Notes on a minibinder against a Bacteroidota LTXXQ motif protein

The target is an LTXXQ motif protein from Bacteroidota, possibly a single domain of it, with the sequence: MKRKLFILGLMIFTAMSLSAQLPKFMELSPEVRAKTHTEWMITTLKLNPNLSEKIYSINLQFAKEVEPVKSDEISKFKKIKIIRNADGERLKQFKTFMTPDQVETYIQKRKELFDEERKREKESAKN

The starting minibinder is: DDDDDDDEDDAEFLRSLALDAARAIRRGDGDTDDVVMALRILSSPDGDDDLSDDLQKFLRFFFL

Backbone model:
């Protein structure tokens, strides 16, 4: 059992759960971010685990391409453009081996996570 | 160092983003769609502390 992976997964989960001092998720390495997203995709979409390395490579490319958004010297417009362009490339690569239904499910599941996080934050702000 | 070459790409990017947002709003997904959130962030004033938090939330959900 790899305790380092468990401890790292716990730290990411804790960061997603805490709303106060938001850990700077962008300070996690691109490798950790990509691994976390890959594991979520395989579990959520019930993908064949033998796709793990291919999906990880694609997610790692995305994680590296968005690294420049950490800089305070890049405008918010450029940050959004970098992210959307990188995600567009990621989806294009997924489409080479995922069915259209799988890609749509992936996008829908990401939206569900986003919507759940917004609901949690609105409930916290109320109180 | 030459910013002018990027201006036409940026304009096309904005137009594409606006079209995607309009489609999301017509579907009824406007408040939850990442494209509409991106436009909201871009419309906010620079230097807003809430903008930095919103941008980090956008990154967290979008590329995770």
């Amino acid at each position: 059992m790899k305790r380092k992976l468990f401890i790292l997964g716990l730290m990411i989960f804790t960061a997603m759960s805490l709303s106060a001092q938001l850990p700077k998720f962008m300070e996690l390495s691109p490798e950790v971010r990509a691994k976390t997203h890959t594991e979520w995709m395989i579990t959520t979409l019930k993908l064949n685990p033998n796709l793990s390395e291919k999906i990880y490579s694609i997610n790692l490319q995305f994680a590296k391409e968005v690294e420049p958004v950490k800089s305070d010297e890049i405008s918010k417009f450029k940050k959004i453009k970098i992210i959307r362009n990188a995600d567009g490339e990621r989806l294009k690569q997924f489409k080479t081996f995922m069915t259209p239904d799988q890609v749509e499910t992936y996008i829908q599941k990401r939206k569900e996570l986003f919507d759940e996080e917004r609901k949690r934050e609105k409930e916290s702000a109320k109180n | 160092d030459d910013d002018d070459d990027d201006d036409e790409d940026d304009a096309e990017f904005l137009r594409s983003l606006a079209l995607d947002a309009a489609r999301a709003i017509r579907r009824g997904d406007g408040d939850t769609d990442d494209v509409v959130m991106a436009l909201r962030i871009l419309s906010s004033p620079d230097g807003d502390d809430d903008l930095s938090d919103d941008l980090q939330k956008f990154l967290r959900f979008f590329f995770l």

All structures and outcomes here are computed with a structural model, so the effects are plausible predictions that no measurement has verified.

Round 1 makes two changes in the binder's first helix, F to N at position 13 and D to Y at position 20. Together they are predicted to impair binding. The model cannot place the binder on the target with confidence either before or after, so there are no reliable contacts to explain the difference. The starting design remains the parent sequence.

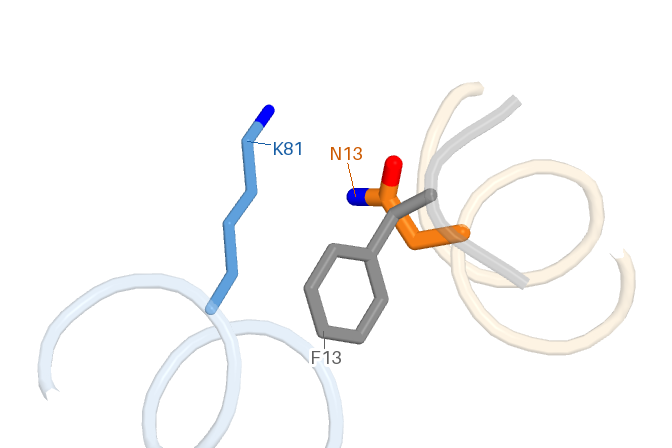
F to N at binder position 13 near target K81, with the old binder laid onto the new pose; in close-ups the old side chain is gray, the new one orange and target residues blue. In every panel, a dashed line is a polar contact in that particular model; the description keeps to bonds found in a majority of the models.

Round 2 changes D to Y at position 10, in the first helix, and F to D at position 62, in the third. The pair is predicted to be damaging. One change swaps a charge for an aromatic ring and the other does the reverse, but the binder's placement is still uncertain and neither can be singled out. Both are dropped.

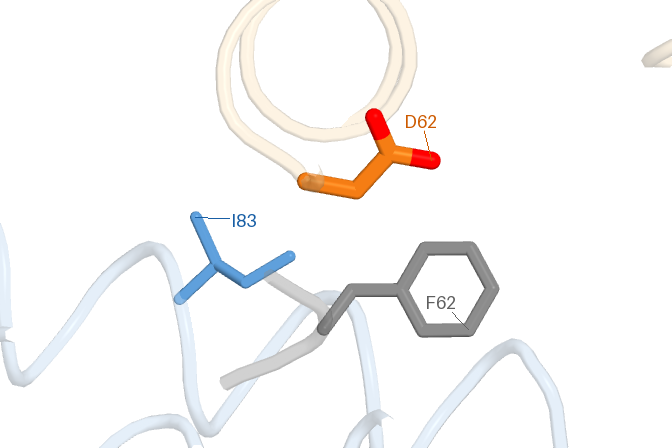
F to D at binder position 62 near target I83, with the old binder laid onto the new pose.

In round 3, L to F at position 51 and F to H at position 63, both in the third helix, are predicted to diminish binding. Again no dependable binding mode emerges, so the cause is unclear, and the parent sequence stays as it is.

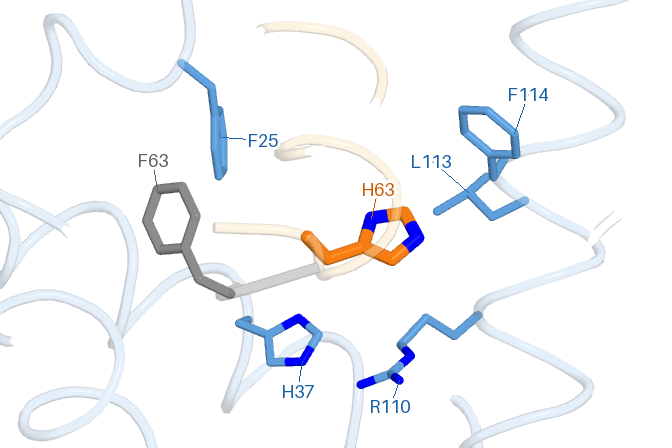
F to H at binder position 63 with target F25, H37, R110, L113 and F114, the old binder laid onto the new pose.

Round 4 combines S to A at position 44, in the loop after the second helix, with R to D at position 60, in the third helix. This is predicted to improve binding, and the binder now settles into a defined position. A44 forms a backbone hydrogen bond to target K76, while D60 only grazes target M26. The backbone bond needs no particular side chain, so alanine may act through the shape of the loop. Replacing a positive charge with a negative one may also suit a target rich in lysine and arginine. This round cannot divide the credit, and both changes enter the parent sequence.

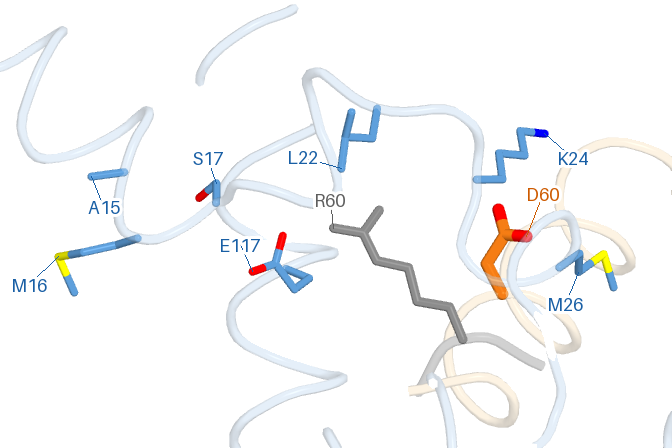
R to D at binder position 60, with target residues including L22, K24, M26 and E117.

Round 5 tries F to R at position 62 alone, which is predicted to impair binding. In the parent sequence, the binder's F62 rests against the target's own F62, along with target I83 and D87. With arginine there, the model loses confidence in the placement. Although D87 could in principle pair with an arginine, the site appears to need a hydrophobic ring more than a complementary charge. Phenylalanine stays.

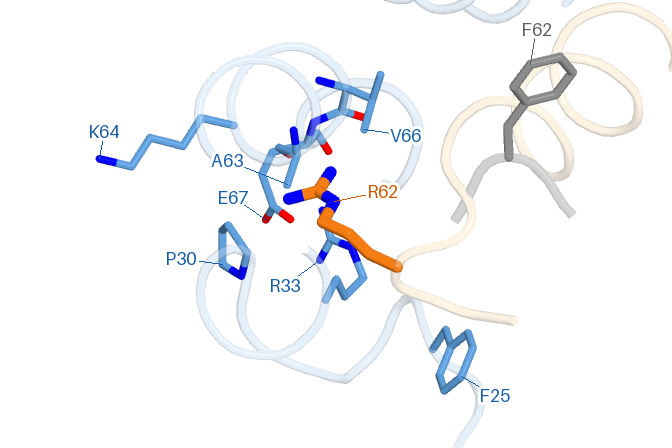
F to R at binder position 62, laid onto the earlier design's pose, with target residues including F25, R33, V66 and E67.

Round 6 changes the neighboring residue, F to G at position 63, and is predicted to diminish binding sharply. Binder F63 lies against target F25, M26, R33, V66, V69 and K70, a site built from hydrophobic residues and the long carbon stems of basic ones. The glycine variant has no reliable placement. Removing the ring probably leaves this site empty, and glycine may also loosen the end of the helix. The change is discarded.

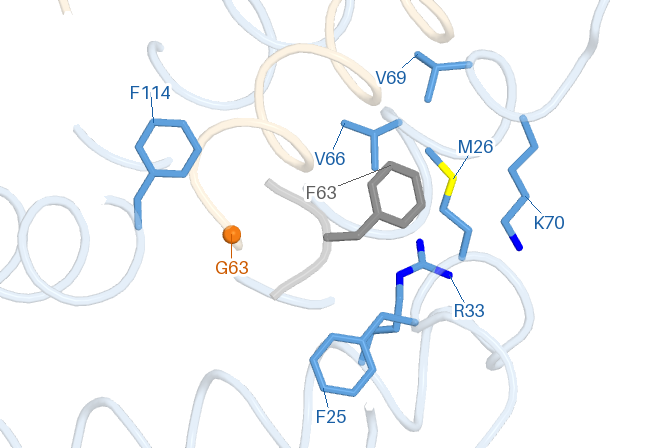
F to G at binder position 63, laid onto the earlier design's pose, with target residues including M26, R33, V66, V69 and K70.

Round 7, D to N at position 10 in the first helix, is predicted to be advantageous. The aspartate lies against target F77 and forms a salt bridge with target K81. Asparagine keeps the F77 contact and hydrogen bonds to K81 instead. Elsewhere, binder F13 loses contact with F77, and binder L55 with target K76, so the contacts alone do not account for the gain. A neutral amide may sit more comfortably beside an aromatic ring, or ease repulsion in the binder's very acidic N-terminal stretch. N10 is carried forward.

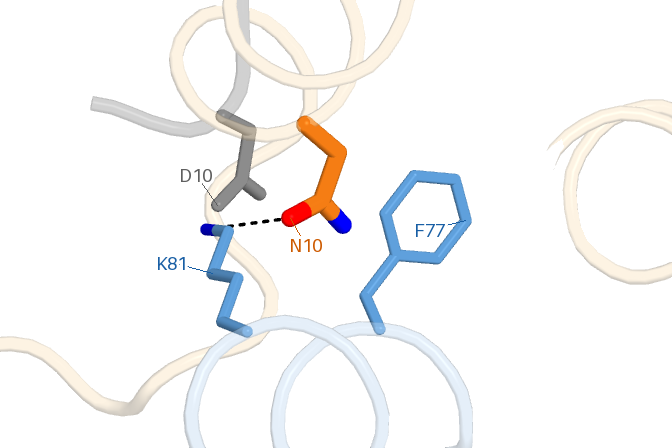
D to N at binder position 10 beside target F77 and K81, with the old binder laid onto the new pose.

Round 8 changes D to R at position 60, restoring the starting residue, and is predicted to be damaging. Where the aspartate only skims target M26, arginine forms a salt bridge with target E121. Binder D29 also pairs with target K111, and L55 regains its contact with K76, but binder F63 loses contact with target V69. The new salt bridges may not make up for a poorer seating of F63. The result suggests that D60 contributed to the gain in round 4, and it stays in the parent sequence.

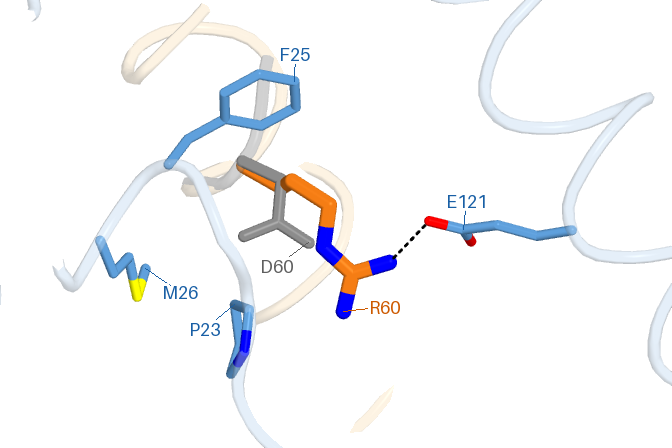
D to R at binder position 60, with target P23, F25, M26 and E121.

In round 9, F to I at position 62 is predicted to impair binding severely. The parent's ring sits against target F62, I83 and D87, whereas the isoleucine variant cannot be placed with confidence. Taken with the arginine result, this suggests that the site needs the size and flat shape of phenylalanine, and that being hydrophobic is not enough. The change is rejected.

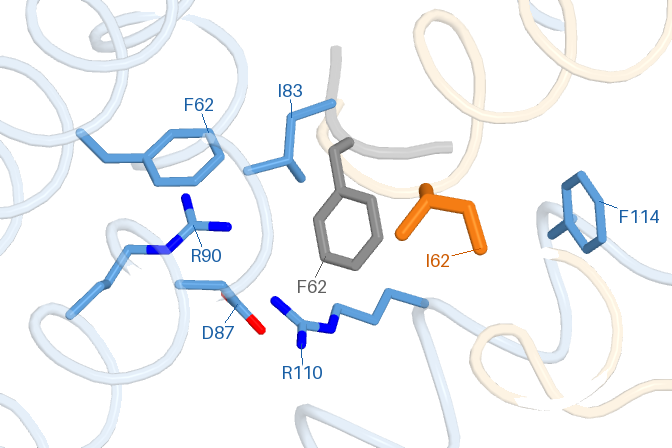
F to I at binder position 62, with target residues including F62, I83, D87 and R90.

Round 10 changes L to M at position 42, in the second helix, and L to M at position 64, the C-terminus. Binding is predicted to diminish. M42 keeps the leucine's contacts with target F77 and I80 but loses target K76. M64 still lies against target F25, L113 and F114, but the backbone hydrogen bond to target H37 disappears. Elsewhere, binder L55 leaves I80 and binder R27 comes close to the like-charged target K111, while F13 regains F77 and D29 pairs with K111. Flexible methionine may fit these surfaces less firmly than leucine, though the two changes cannot be separated. Both leucines are kept.

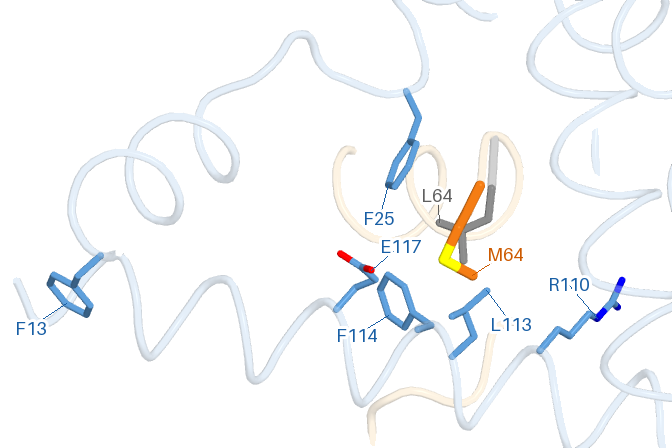
L to M at binder position 64, with target residues including F25, L113 and F114.

Round 11 makes a change in each helix: D to G at position 20, A to V at position 38 and F to V at position 61. The combination is predicted to be highly damaging. In the parent sequence, D20 forms a salt bridge with target R84, A38 sits against target I80, and F61 lies on target R110, K111 and F114. The variant has no trustworthy binding mode. Losing the salt bridge, crowding I80 or removing the ring could each be responsible, and none of the changes is retained.

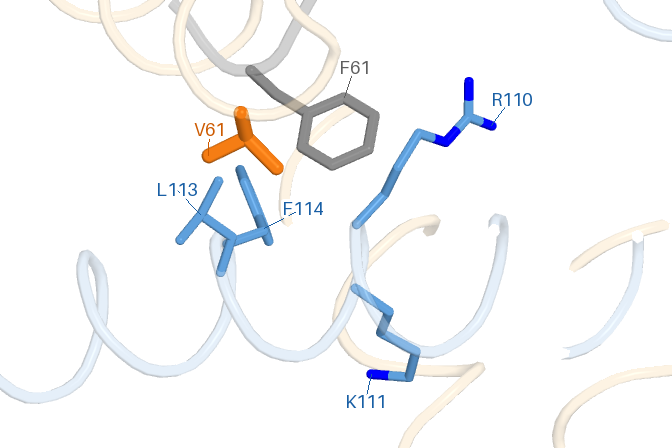
F to V at binder position 61, with target R110, K111, L113 and F114.

Round 12 changes L to F at position 59, in the third helix, and a large loss of binding is predicted. The leucine nestles against target M26 and V69, and with phenylalanine the placement becomes uncertain. These target residues also touch binder F63, so another ring may overcrowd the shared site. L59 stays.

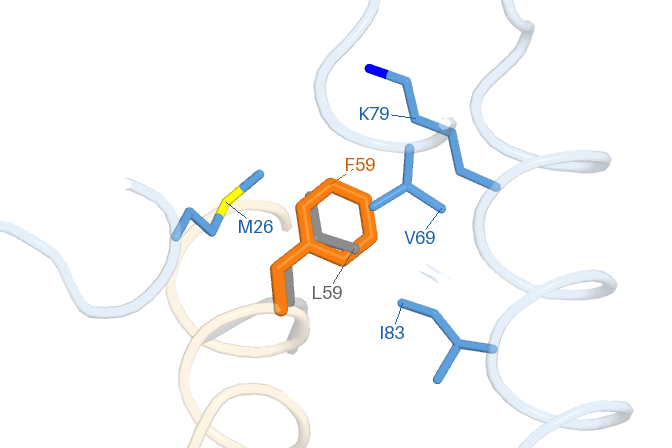
L to F at binder position 59, with target M26, V69, K79 and I83.

Round 13 returns to position 63 with F to I, which is predicted to impair binding greatly. Phenylalanine spans target M26, R33, V66, V69 and K70, while isoleucine leaves the model unsure where the binder sits. As both glycine and isoleucine fare badly, the site probably needs the reach and broad face of the ring. The parent sequence is unchanged.

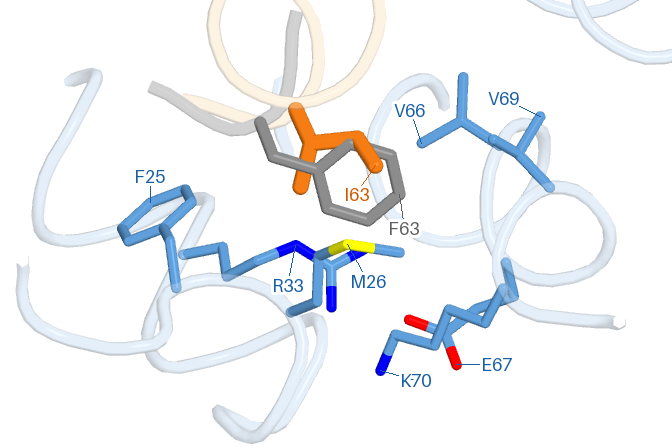
F to I at binder position 63, with target residues including M26, R33, V66, V69 and K70.

For round 14, L to R at position 19 in the first helix, the prediction is diminished binding. Neither side chain makes a persistent contact with the target, and the only gain is a salt bridge between binder D29 and target K111. The contacts do not explain the loss, which might reflect a disturbed binder fold or added positive charge near a basic target. Leucine is kept.

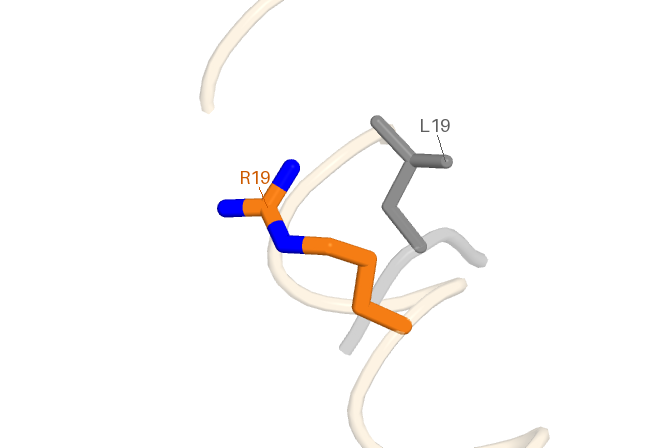
L to R at binder position 19, with no target residue close enough to be drawn.

Round 15 changes G to P at position 30, in the loop between the first two helices, and is predicted to boost binding. Glycine only brushes target K111, whereas proline packs against target E104 and I107. Binder D34 also gains a salt bridge with target R110. The proline ring offers a small nonpolar surface to I107 and probably stiffens the loop, which may help position the start of the second helix. P30 joins the parent sequence.

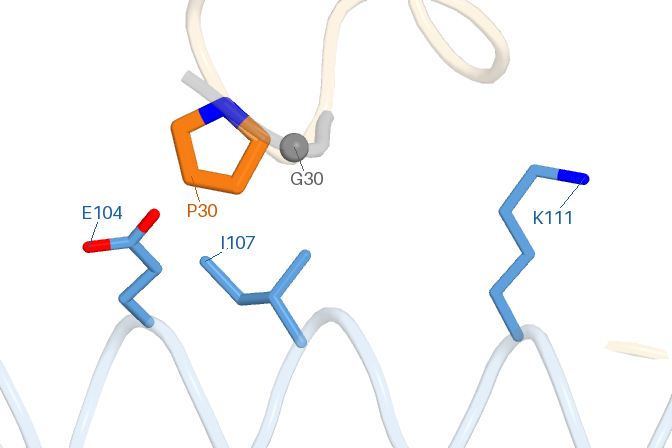
G to P at binder position 30, with target E104, I107 and K111.

Round 16 combines V to K at position 35, in the second helix, with L to E at position 51 and F to Y at position 61, in the third. The set is predicted to improve binding. K35, like the valine before it, makes only glancing contact with target R84. L51 has no lasting target contact, but E51 forms a salt bridge with target K76. Y61 keeps the ring's contacts with target R110, K111 and F114 and adds a hydrogen bond to R110. Elsewhere, binder D31 comes to rest on target I107, and binder L59 loses contact with target K79. The new polar bonds to basic residues are plausible sources of the gain, but no change is tested alone. All three are carried forward.

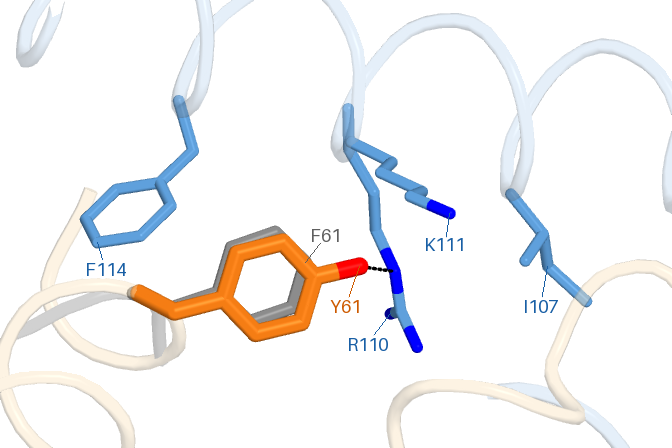
F to Y at binder position 61, with target I107, R110, K111 and F114.

Round 17, L to G at position 64, is predicted to be strongly damaging. The terminal leucine packs against target F114, while glycine loses that contact and only skirts target F25 and H37. A new hydrogen bond between binder D5 and target S75 does not compensate. Even at the end of the chain, a hydrophobic side chain seems to be needed to cover F114, and leucine stays.

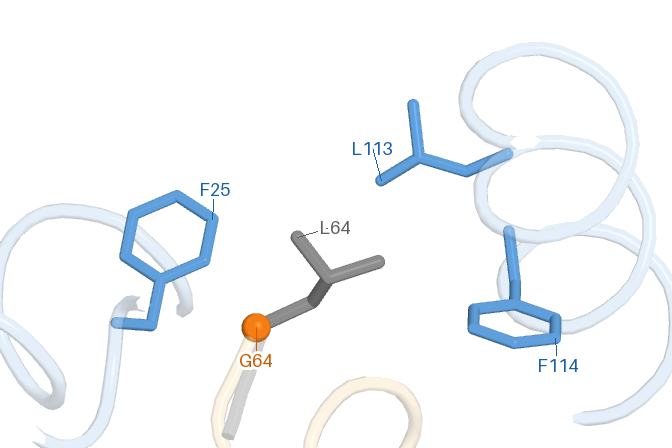
L to G at binder position 64, with target F25, L113 and F114.

The best design overall is the one from round 16, carrying N10, P30, K35, A44, E51, D60 and Y61. It has a confidently modelled interface and is predicted to bind far better than the starting design. Its sequence is: DDDDDDDEDNAEFLRSLALDAARAIRRGDPDTDDKVMALRILSAPDGDDDESDDLQKFLDYFFL

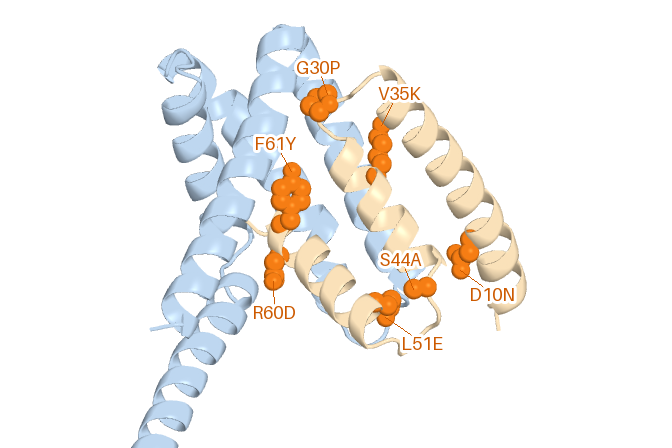
The whole final complex, with the target in pale blue, the binder in pale orange and the side chains that differ from the start as orange spheres.

The predictions favor a binder anchored by its hydrophobic C-terminal segment. They favor phenylalanine at position 62, against target F62, I83 and D87, and at position 63, against target M26, R33, V66, V69 and K70. Leucine suits position 59, beside target V69, and position 64, on target F114. An aromatic ring appears to suit position 61, where tyrosine can both lie on F114 and hydrogen bond to target R110. Binder F13, A38, I41, L42, L55 and F58 form a further nonpolar patch around target I80, though none is tested alone.

Around this core, the predictions favor acidic or neutral polar side chains facing the target's basic residues. In the final model, binder D6 meets target K78, D9 and N10 meet K81, D20 meets R84, D33 meets K111, D34 meets R110, and D46 and E51 meet K76. Single changes support asparagine over aspartate at position 10, proline over glycine at position 30, against target I107, and aspartate over arginine at position 60. The predictions disfavor smaller or charged replacements for the rings at positions 62 and 63, a ring at position 59, glycine at position 64 and arginine at position 19. They also give no reason to pursue an extra salt bridge at the expense of the hydrophobic fit.